Researcher: The target is a bacterial polymerase nucleotidyl transferase domain-containing protein.

Target sequence: MADDAVIKRLKAMNHQLNKDFGVSKIGIFGSYARGNYDKDSDLDVLIEFDRPVNLFEFSRLKTFLTNQLGIQVDLVTPGALKPLIKDKILKSVSYI

Starting nanobody, numbered sequentially: EVQLVESGGGLVQAGGSLRLSCVASGISISDRVVAWYRQPPGNERDWVATIRPSRTQYADSVKGRFTVSRDNAKNTLYLQMNSLEPEDTATYYCWDLDDDIWGQGTLVTVSS

Predicted complex (target, then binder):
């Protein structure tokens, strides 16, 4: 996981994501976090914010990440996770 | 040394078509994640499309008009652009995500 070019690029953006989008935490889950991924796998990203963010700002973040990474990301917040799967995801998330 | 070289750009009338090429050297393109980007005059680079080993992804603005394909024998990626509009005017680049290598770009100008 740590050697993956996409993950390295995402880590390098931490400061910018906080400054420009209010991102306080970035977590990787799903196949990337488990180390069970390939070049066709989606990147599952959990995002937490340090200030209120509306739907337009969230969409702008998703577009920005796609533009920077060259792949579409599955971007979610903890509040958007269904209770049934939320606990499992939070236990397996790898914060970067 | 990994290099990507784009070609096929030029001047085309609105409604026309162009096929861009991205020729790779120093790597085999067959199992890589490679993206097409474009930079309109005076603007930042925008994502256009990405080809992965078994699937492709497109920006909403080009879905249904642009198609990415791969020719492993020629170590080349293609971007087929149909129904071109003036807003498609840009320098087009390919990007190897794995090694973070960009080509020099090829200019597409769509006239009205």
């Amino acid at each position: 996981m740590a050697d993956d070019a996409v993950i390295k690029r995402l880590k390098a953006m931490n400061h910018q994501l906080n400054k420009d989008f209010g991102v306080s935490k970035i977590g990787i889950f799903g196949s990337y976090a488990r180390g069970n991924y390939d070049k066709d796998s989606d990147l599952d990203v959990l995002i937490e914010f340090d200030r209120p963010v509306n739907l337009f700002e969230f969409s702008r973040l998703k577009t920005f990440l796609t533009n920077q990474l060259g792949i579409q990301v599955d971007l979610v917040t903890p509040g958007a996770l269904k209770p049934l799967i939320k606990d499992k995801i939070l236990k397996s998330v790898s914060y970067i | 040394e990994v290099q990507l070289v784009e070609s096929g750009g030029g001047l085309v009338q609105a409604g026309g078509s162009l096929r861009l090429s991205c020729v790779a050297s120093g790597i085999s393109i067959s199992d890589r994640v490679v993206a097409w980007y474009r930079q309109p005059p005076g603007n930042e680079r925008d994502w256009v499309a990405t080809i992965r080993p078994s699937r492709t992804q497109y920006a909403d603005s080009v879905k249904g008009r642009f198609t990415v394909s791969r020719d492993n024998a020629k170590n080349t990626l293609y971007l087929q652009m149909n129904s071109l509009e003036p807003e498609d005017t840009a320098t087009y680049y390919c990007w190897d995500l794995d090694d973070d290598i960009w080509g020099q770009g090829t200019l597409v100008t769509v006239s009205s």

Modeller: Every structure and binding effect here is a computer prediction rather than a measurement.

Researcher: What does S54R, in the nanobody's CDR2, do?

Modeller: It gives a better predicted binder and becomes the current lead. Ser54 hydrogen-bonds to the target's Asp40 through both backbone and side chain. Arg54 keeps the backbone bond, packs against Asp40 and forms salt bridges with Asp38 and Asp40. A long, positive side chain probably suits this acidic loop.

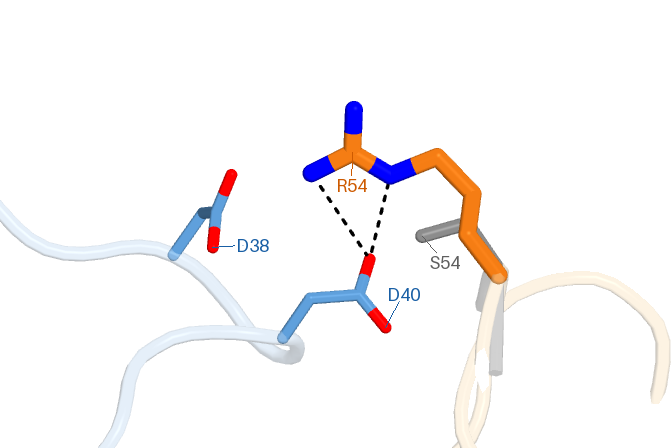
S54R beside Asp38 and Asp40, with the old side chain gray, the new one orange and target residues blue. Dashes in these pictures mark polar contacts in a single prediction; a bond that most other predictions lack is treated as absent in the text.

Researcher: And R54Y at the same position?

Modeller: That swap is predicted to destabilize the complex severely. No reliable pose emerges, so the new contacts are unknown. Tyrosine cannot form arginine's salt bridges, and its rigid ring may fit the loop badly.

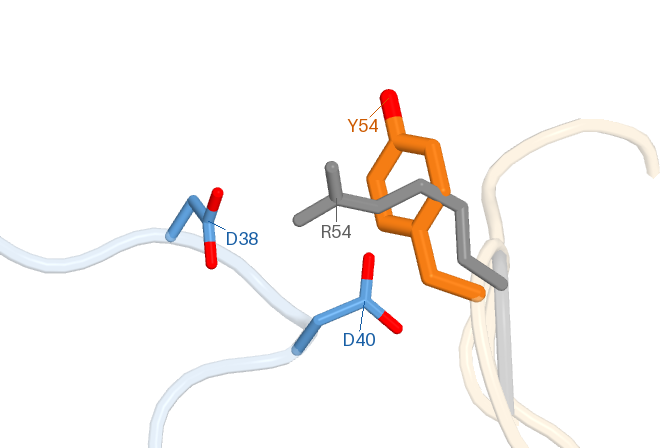
R54Y overlaid on the earlier pose, near the target's Asp38 and Asp40.

Researcher: What about the pair R52Y/R54Y?

Modeller: It is a far poorer predicted binder than the current lead, with no trustworthy pose. Arg52 hydrogen-bonds to the target backbone at Lys39, Asp40 and Ser41, and rests against Asp40 and Ile71. Tyrosine is unlikely to reproduce that network, but R54Y is already damaging alone, so Tyr52's share is unclear.

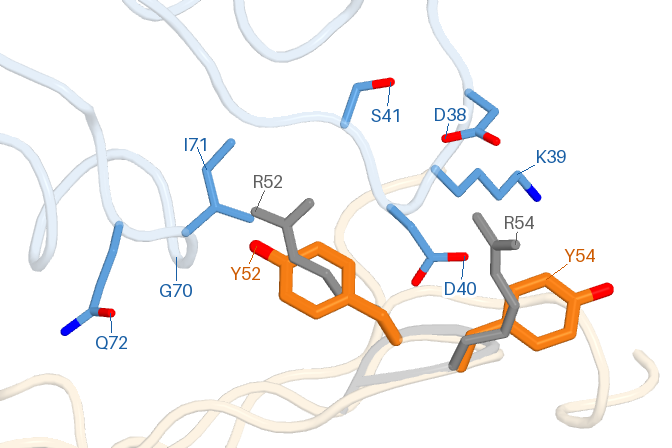
R52Y/R54Y overlaid on the earlier pose, with target residues Asp38 to Ser41 and Gly70 to Gln72.

Researcher: Next is P53G/D98T, spanning CDR2 and CDR3.

Modeller: Together they are predicted to destabilize the complex greatly. In the current lead, Pro53 nestles against the target's Lys39 and Asp40, while Asp98 pairs with Lys39's charge. Glycine may loosen CDR2 and threonine removes the charge. The variant's placement is uncertain, and either swap could be responsible.

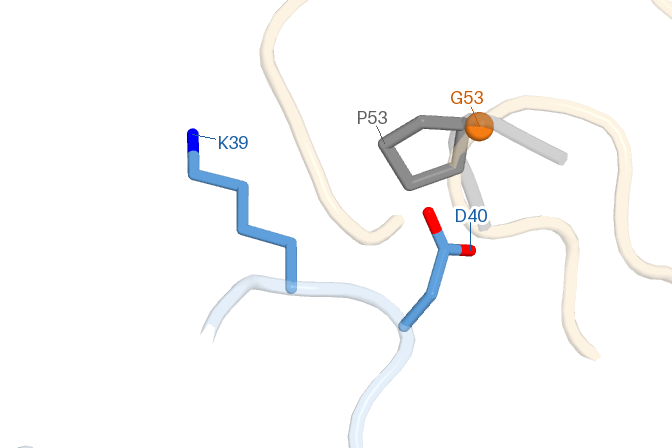
P53G overlaid on the earlier pose, next to the target's Lys39 and Asp40.

Researcher: How does R54N fare?

Modeller: The result is a much poorer predicted binder. Asn54 still hydrogen-bonds to and packs against the target's Asp40, but the salt bridges to Asp38 and Asp40 disappear. Losing them may contribute, though these contacts alone don't explain so large a drop.

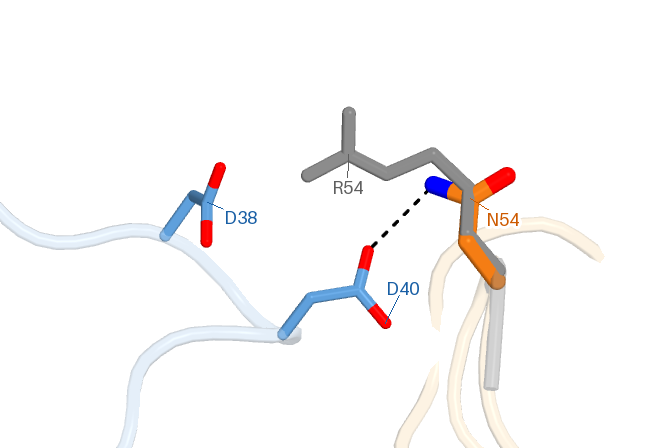
R54N with the target's Asp38 and Asp40.

Researcher: What happens with D98R in CDR3?

Modeller: It is predicted to destabilize the complex sharply. Asp98's salt bridge partner is the target's Lys39, so arginine would bring like charges together. Repulsion is plausible, although there is no dependable pose to confirm it.

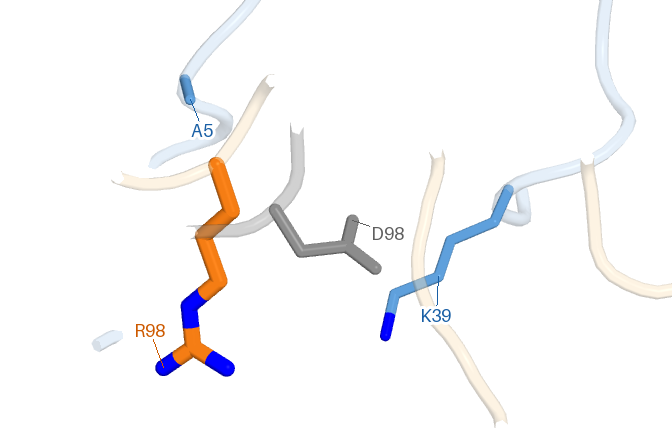
D98R near the target's Ala5 and Lys39.

Researcher: And R52M/Q57H, both in CDR2?

Modeller: This variant is a far poorer predicted binder, and its docking is unresolved. Methionine lacks Arg52's charge and its hydrogen-bond donors for the target's loop backbone. Histidine may also disturb Gln57's packing on the target's Gln72. Their effects cannot be separated.

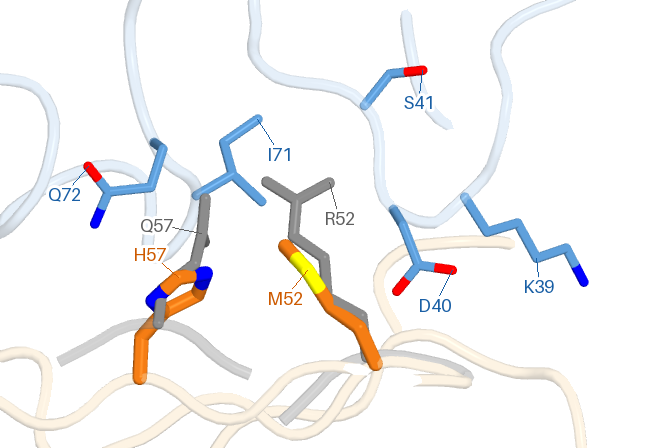
R52M/Q57H with the target's Lys39, Asp40, Ser41, Ile71 and Gln72.

Researcher: The next round combines R32L/D98E.

Modeller: The pair is predicted to stabilize the complex, and both swaps enter the current lead. In CDR1, Arg32 only grazes the target's Lys39, and Leu32 makes no lasting target contact. Glu98 keeps the salt bridge to Lys39 and also packs against it. Glutamate's longer reach could help, as could removing a positive charge near the lysine, but neither swap is tested alone.

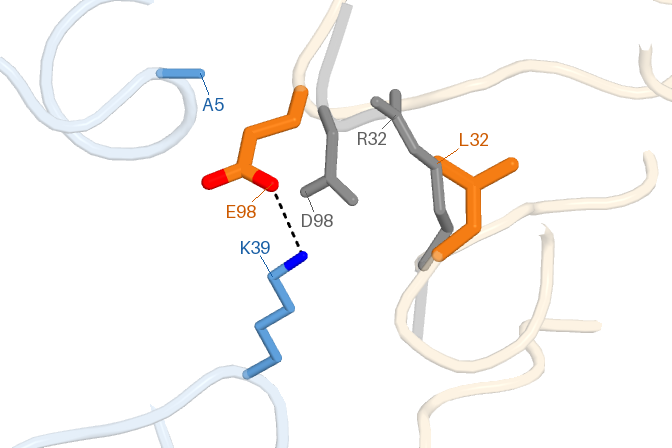
R32L/D98E near the target's Ala5 and Lys39.

Researcher: What does R52K/L97I do on top of that?

Modeller: It makes a better predicted binder, so both swaps are carried forward. Lys52 gives up arginine's hydrogen bonds to the target backbone at Lys39 and Ser41, yet stays positive and still lies against Asp40 and Ile71. In CDR3, Ile97, like leucine, bonds through its backbone to the target's Arg9 and packs on Gly70.

Nearby, the nanobody's Arg55 gains a hydrogen bond from its backbone to Asp40, and Gln57 gains one to Gln72's backbone. CDR2 may be settling more snugly, though neither swap can be credited individually.

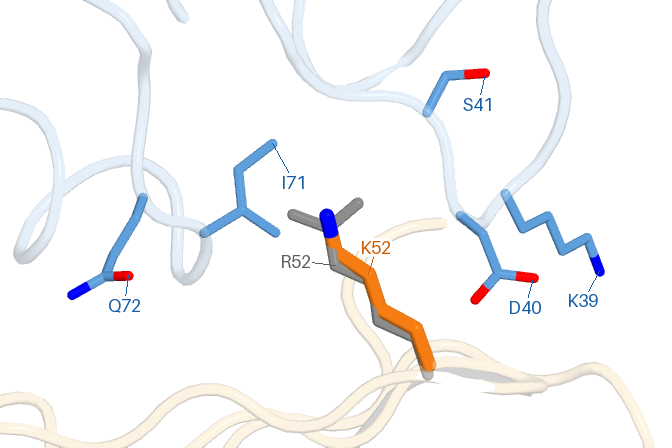
R52K among the target's Lys39, Asp40, Ser41, Ile71 and Gln72.

Researcher: What about P53Q?

Modeller: A large destabilization of the complex is predicted. Proline packs against the target's Lys39 and Asp40, whereas Gln53 reaches only Lys39. Proline's compact ring probably both fills this spot and holds CDR2 in shape.

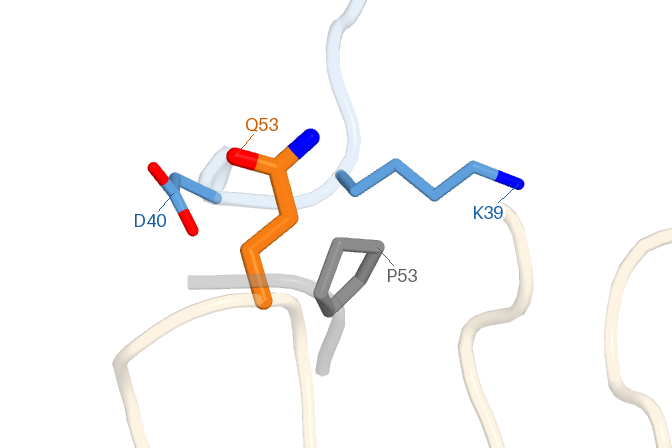
P53Q beside the target's Lys39 and Asp40.

Researcher: And a ring of another kind, with P53H?

Modeller: That too is a much poorer predicted binder, this time without a credible pose. Histidine is bulkier and does not restrain the backbone, so it probably cannot copy proline's close fit against the target loop.

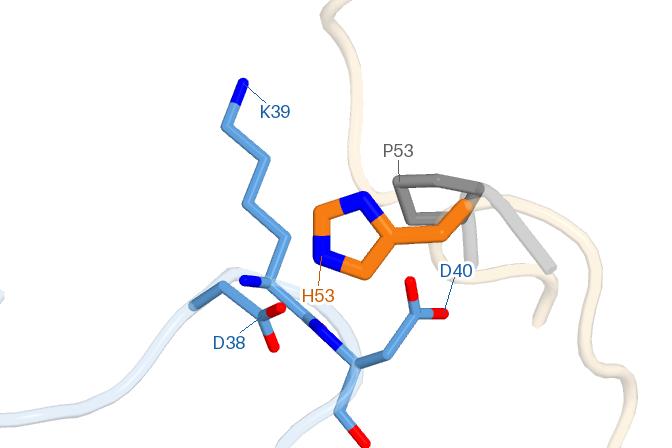
P53H overlaid on the earlier pose, with the target's Asp38, Lys39 and Asp40.

Researcher: How does D31N/R54H compare?

Modeller: It is predicted to leave the complex about as stable, and the current lead stays. In CDR1, Asn31 preserves Asp31's backbone hydrogen bond to the target's Lys39. His54 loses the salt bridges but hydrogen-bonds to and packs on Asp40, much as Asn54 does. The contacts don't explain why this variant fares so differently. D31N might compensate, but either way those salt bridges appear dispensable here.

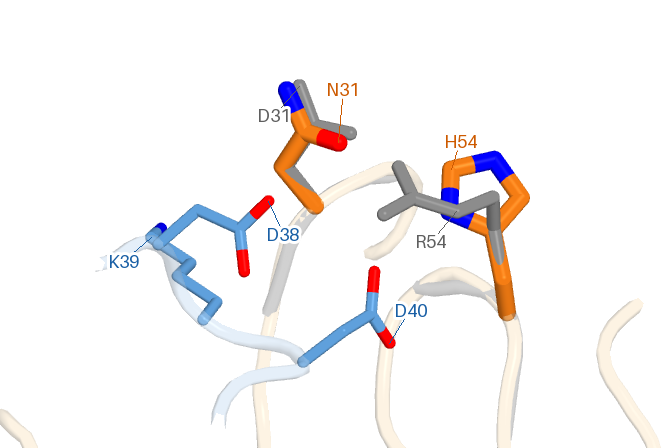
D31N/R54H with the target's Asp38, Lys39 and Asp40.

Researcher: Then comes D31S/I97Y.

Modeller: The combination is predicted to destabilize the complex heavily. Ser31 retains the backbone bond to the target's Lys39, and Glu98 picks up packing on that lysine. Tyr97, however, leans on the target's Val6 and Ile71, losing the bond to Arg9 and the fit against Gly70. The large ring may displace CDR3, though D31S could also contribute.

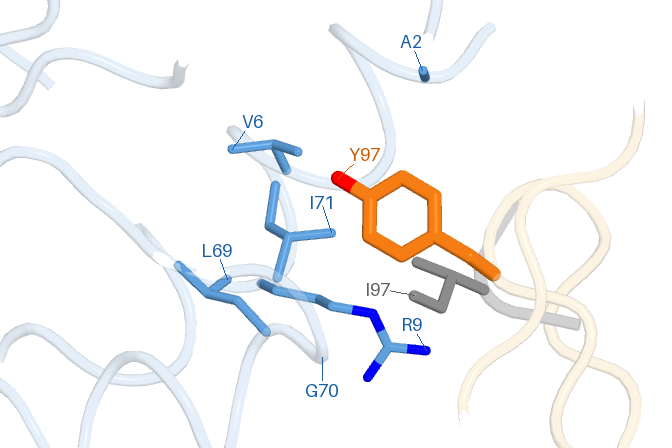
I97Y among the target's Val6, Arg9, Leu69, Gly70 and Ile71.

Researcher: What is the outcome for T50D/E98W?

Modeller: A far poorer predicted binder, with no convincing pose. Thr50, in CDR2, hydrogen-bonds to the backbone of the target's Gly70, and aspartate is ordinarily unable to donate such a bond. Tryptophan replaces Glu98's salt bridge to Lys39 with uncharged bulk. Either change could account for the loss.

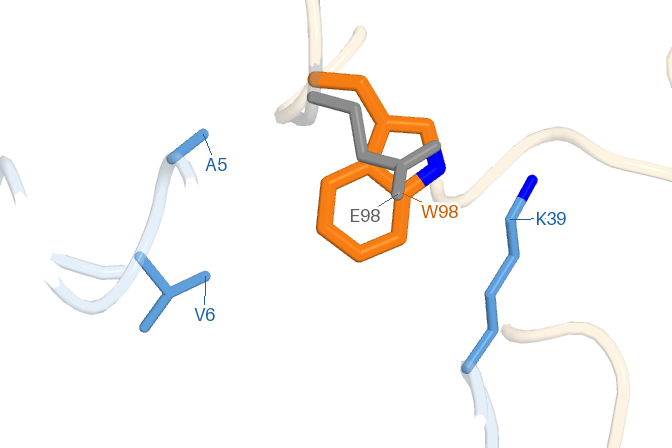
E98W overlaid on the earlier pose, near the target's Ala5, Val6 and Lys39.

Researcher: And E98F by itself?

Modeller: It is predicted to destabilize the complex substantially. Phe98 packs on the target's Ala2 and Val6 instead of pairing with Lys39. That hydrophobic contact apparently cannot replace the salt bridge.

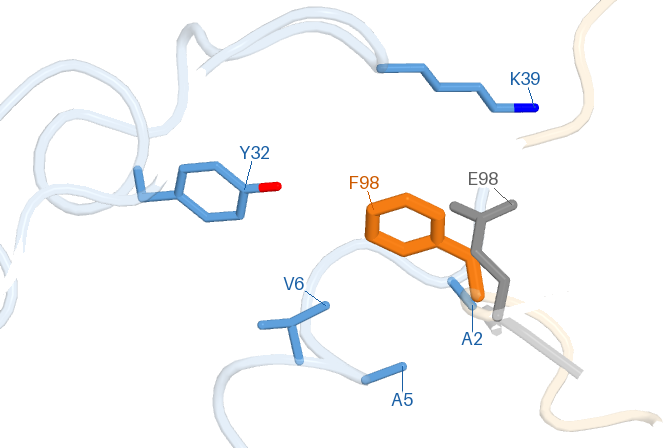
E98F with the target's Ala2, Ala5, Val6, Tyr32 and Lys39.

Researcher: What about T50Y/I97V?

Modeller: These swaps yield a much poorer predicted binder that cannot be placed reliably. Thr50 and Ile97 both contact the target's Gly70. Tyrosine may crowd that spot and valine may underfill it, but the pair doesn't reveal which matters.

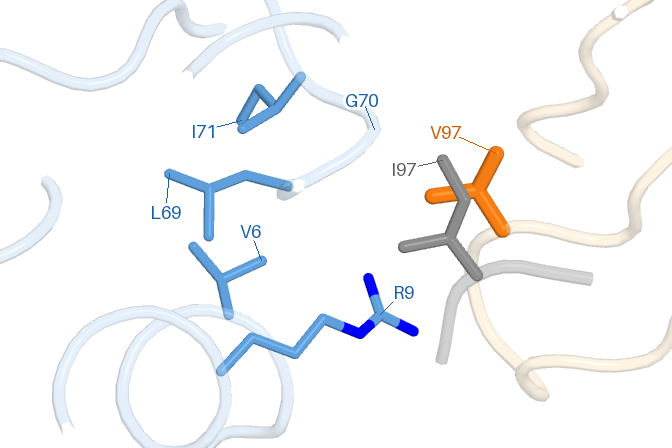
I97V near the target's Val6, Arg9, Leu69, Gly70 and Ile71.

Researcher: And T50V/E98I?

Modeller: They are predicted to destabilize the complex strongly, leaving the pose in doubt. Valine resembles threonine but lacks the hydroxyl for bonding to the target's Gly70, and isoleucine has no charge for Lys39. Both polar contacts are presumably lost, so neither swap can be blamed alone.

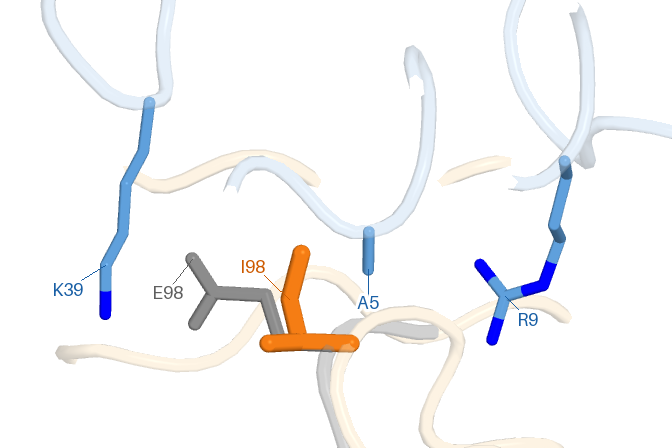
E98I overlaid on the earlier pose, with the target's Ala5, Arg9 and Lys39.

Researcher: Which design is best overall?

Modeller: The one carrying R32L/R52K/S54R/L97I/D98E. It is a far better predicted binder than the starting nanobody, with a confidently modelled interface.

Its sequence: EVQLVESGGGLVQAGGSLRLSCVASGISISDLVVAWYRQPPGNERDWVATIKPRRTQYADSVKGRFTVSRDNAKNTLYLQMNSLEPEDTATYYCWDIEDDIWGQGTLVTVSS

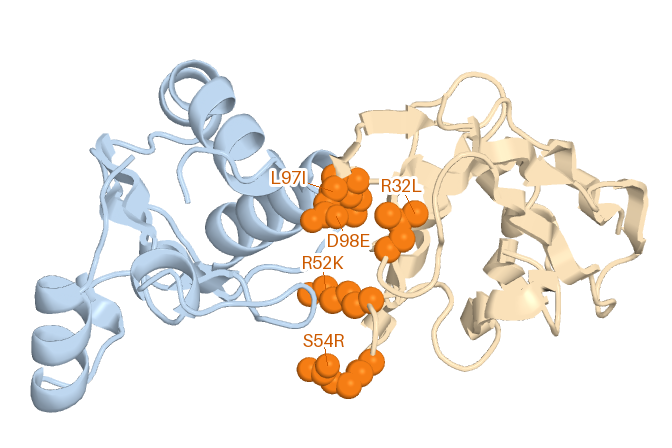
The final complex, with the target pale blue, the nanobody pale orange and changed side chains as orange spheres.

Researcher: So what does this target want from a binder?

Modeller: The predictions favor a positive CDR2 against the target's Asp38, Asp40 and Asp42, with Lys52, Arg54 and Arg55 surrounding a compact Pro53. Histidine at 54 is tolerated alongside D31N. In CDR3, they favor an acid at 98 for the target's Lys39, and a medium-sized aliphatic residue at 97 against Gly70. Thr50's small hydroxyl side chain seems worth keeping, although it is only changed in pairs.

Other modelled contacts go untested. The nanobody's Trp95 packs on the target's Arg9 and Leu69, Asp100 pairs with Arg9, and Val33 rests on Lys39. Framework residues Tyr37, Arg45 and Trp47 hold the helix end around the target's Asn67.

The predictions argue against replacing Pro53, putting tyrosine or asparagine at 54, or placing a positive or hydrophobic residue at 98. Tyrosine at 50, 52 or 97 also looks risky, though that evidence comes only from combined swaps.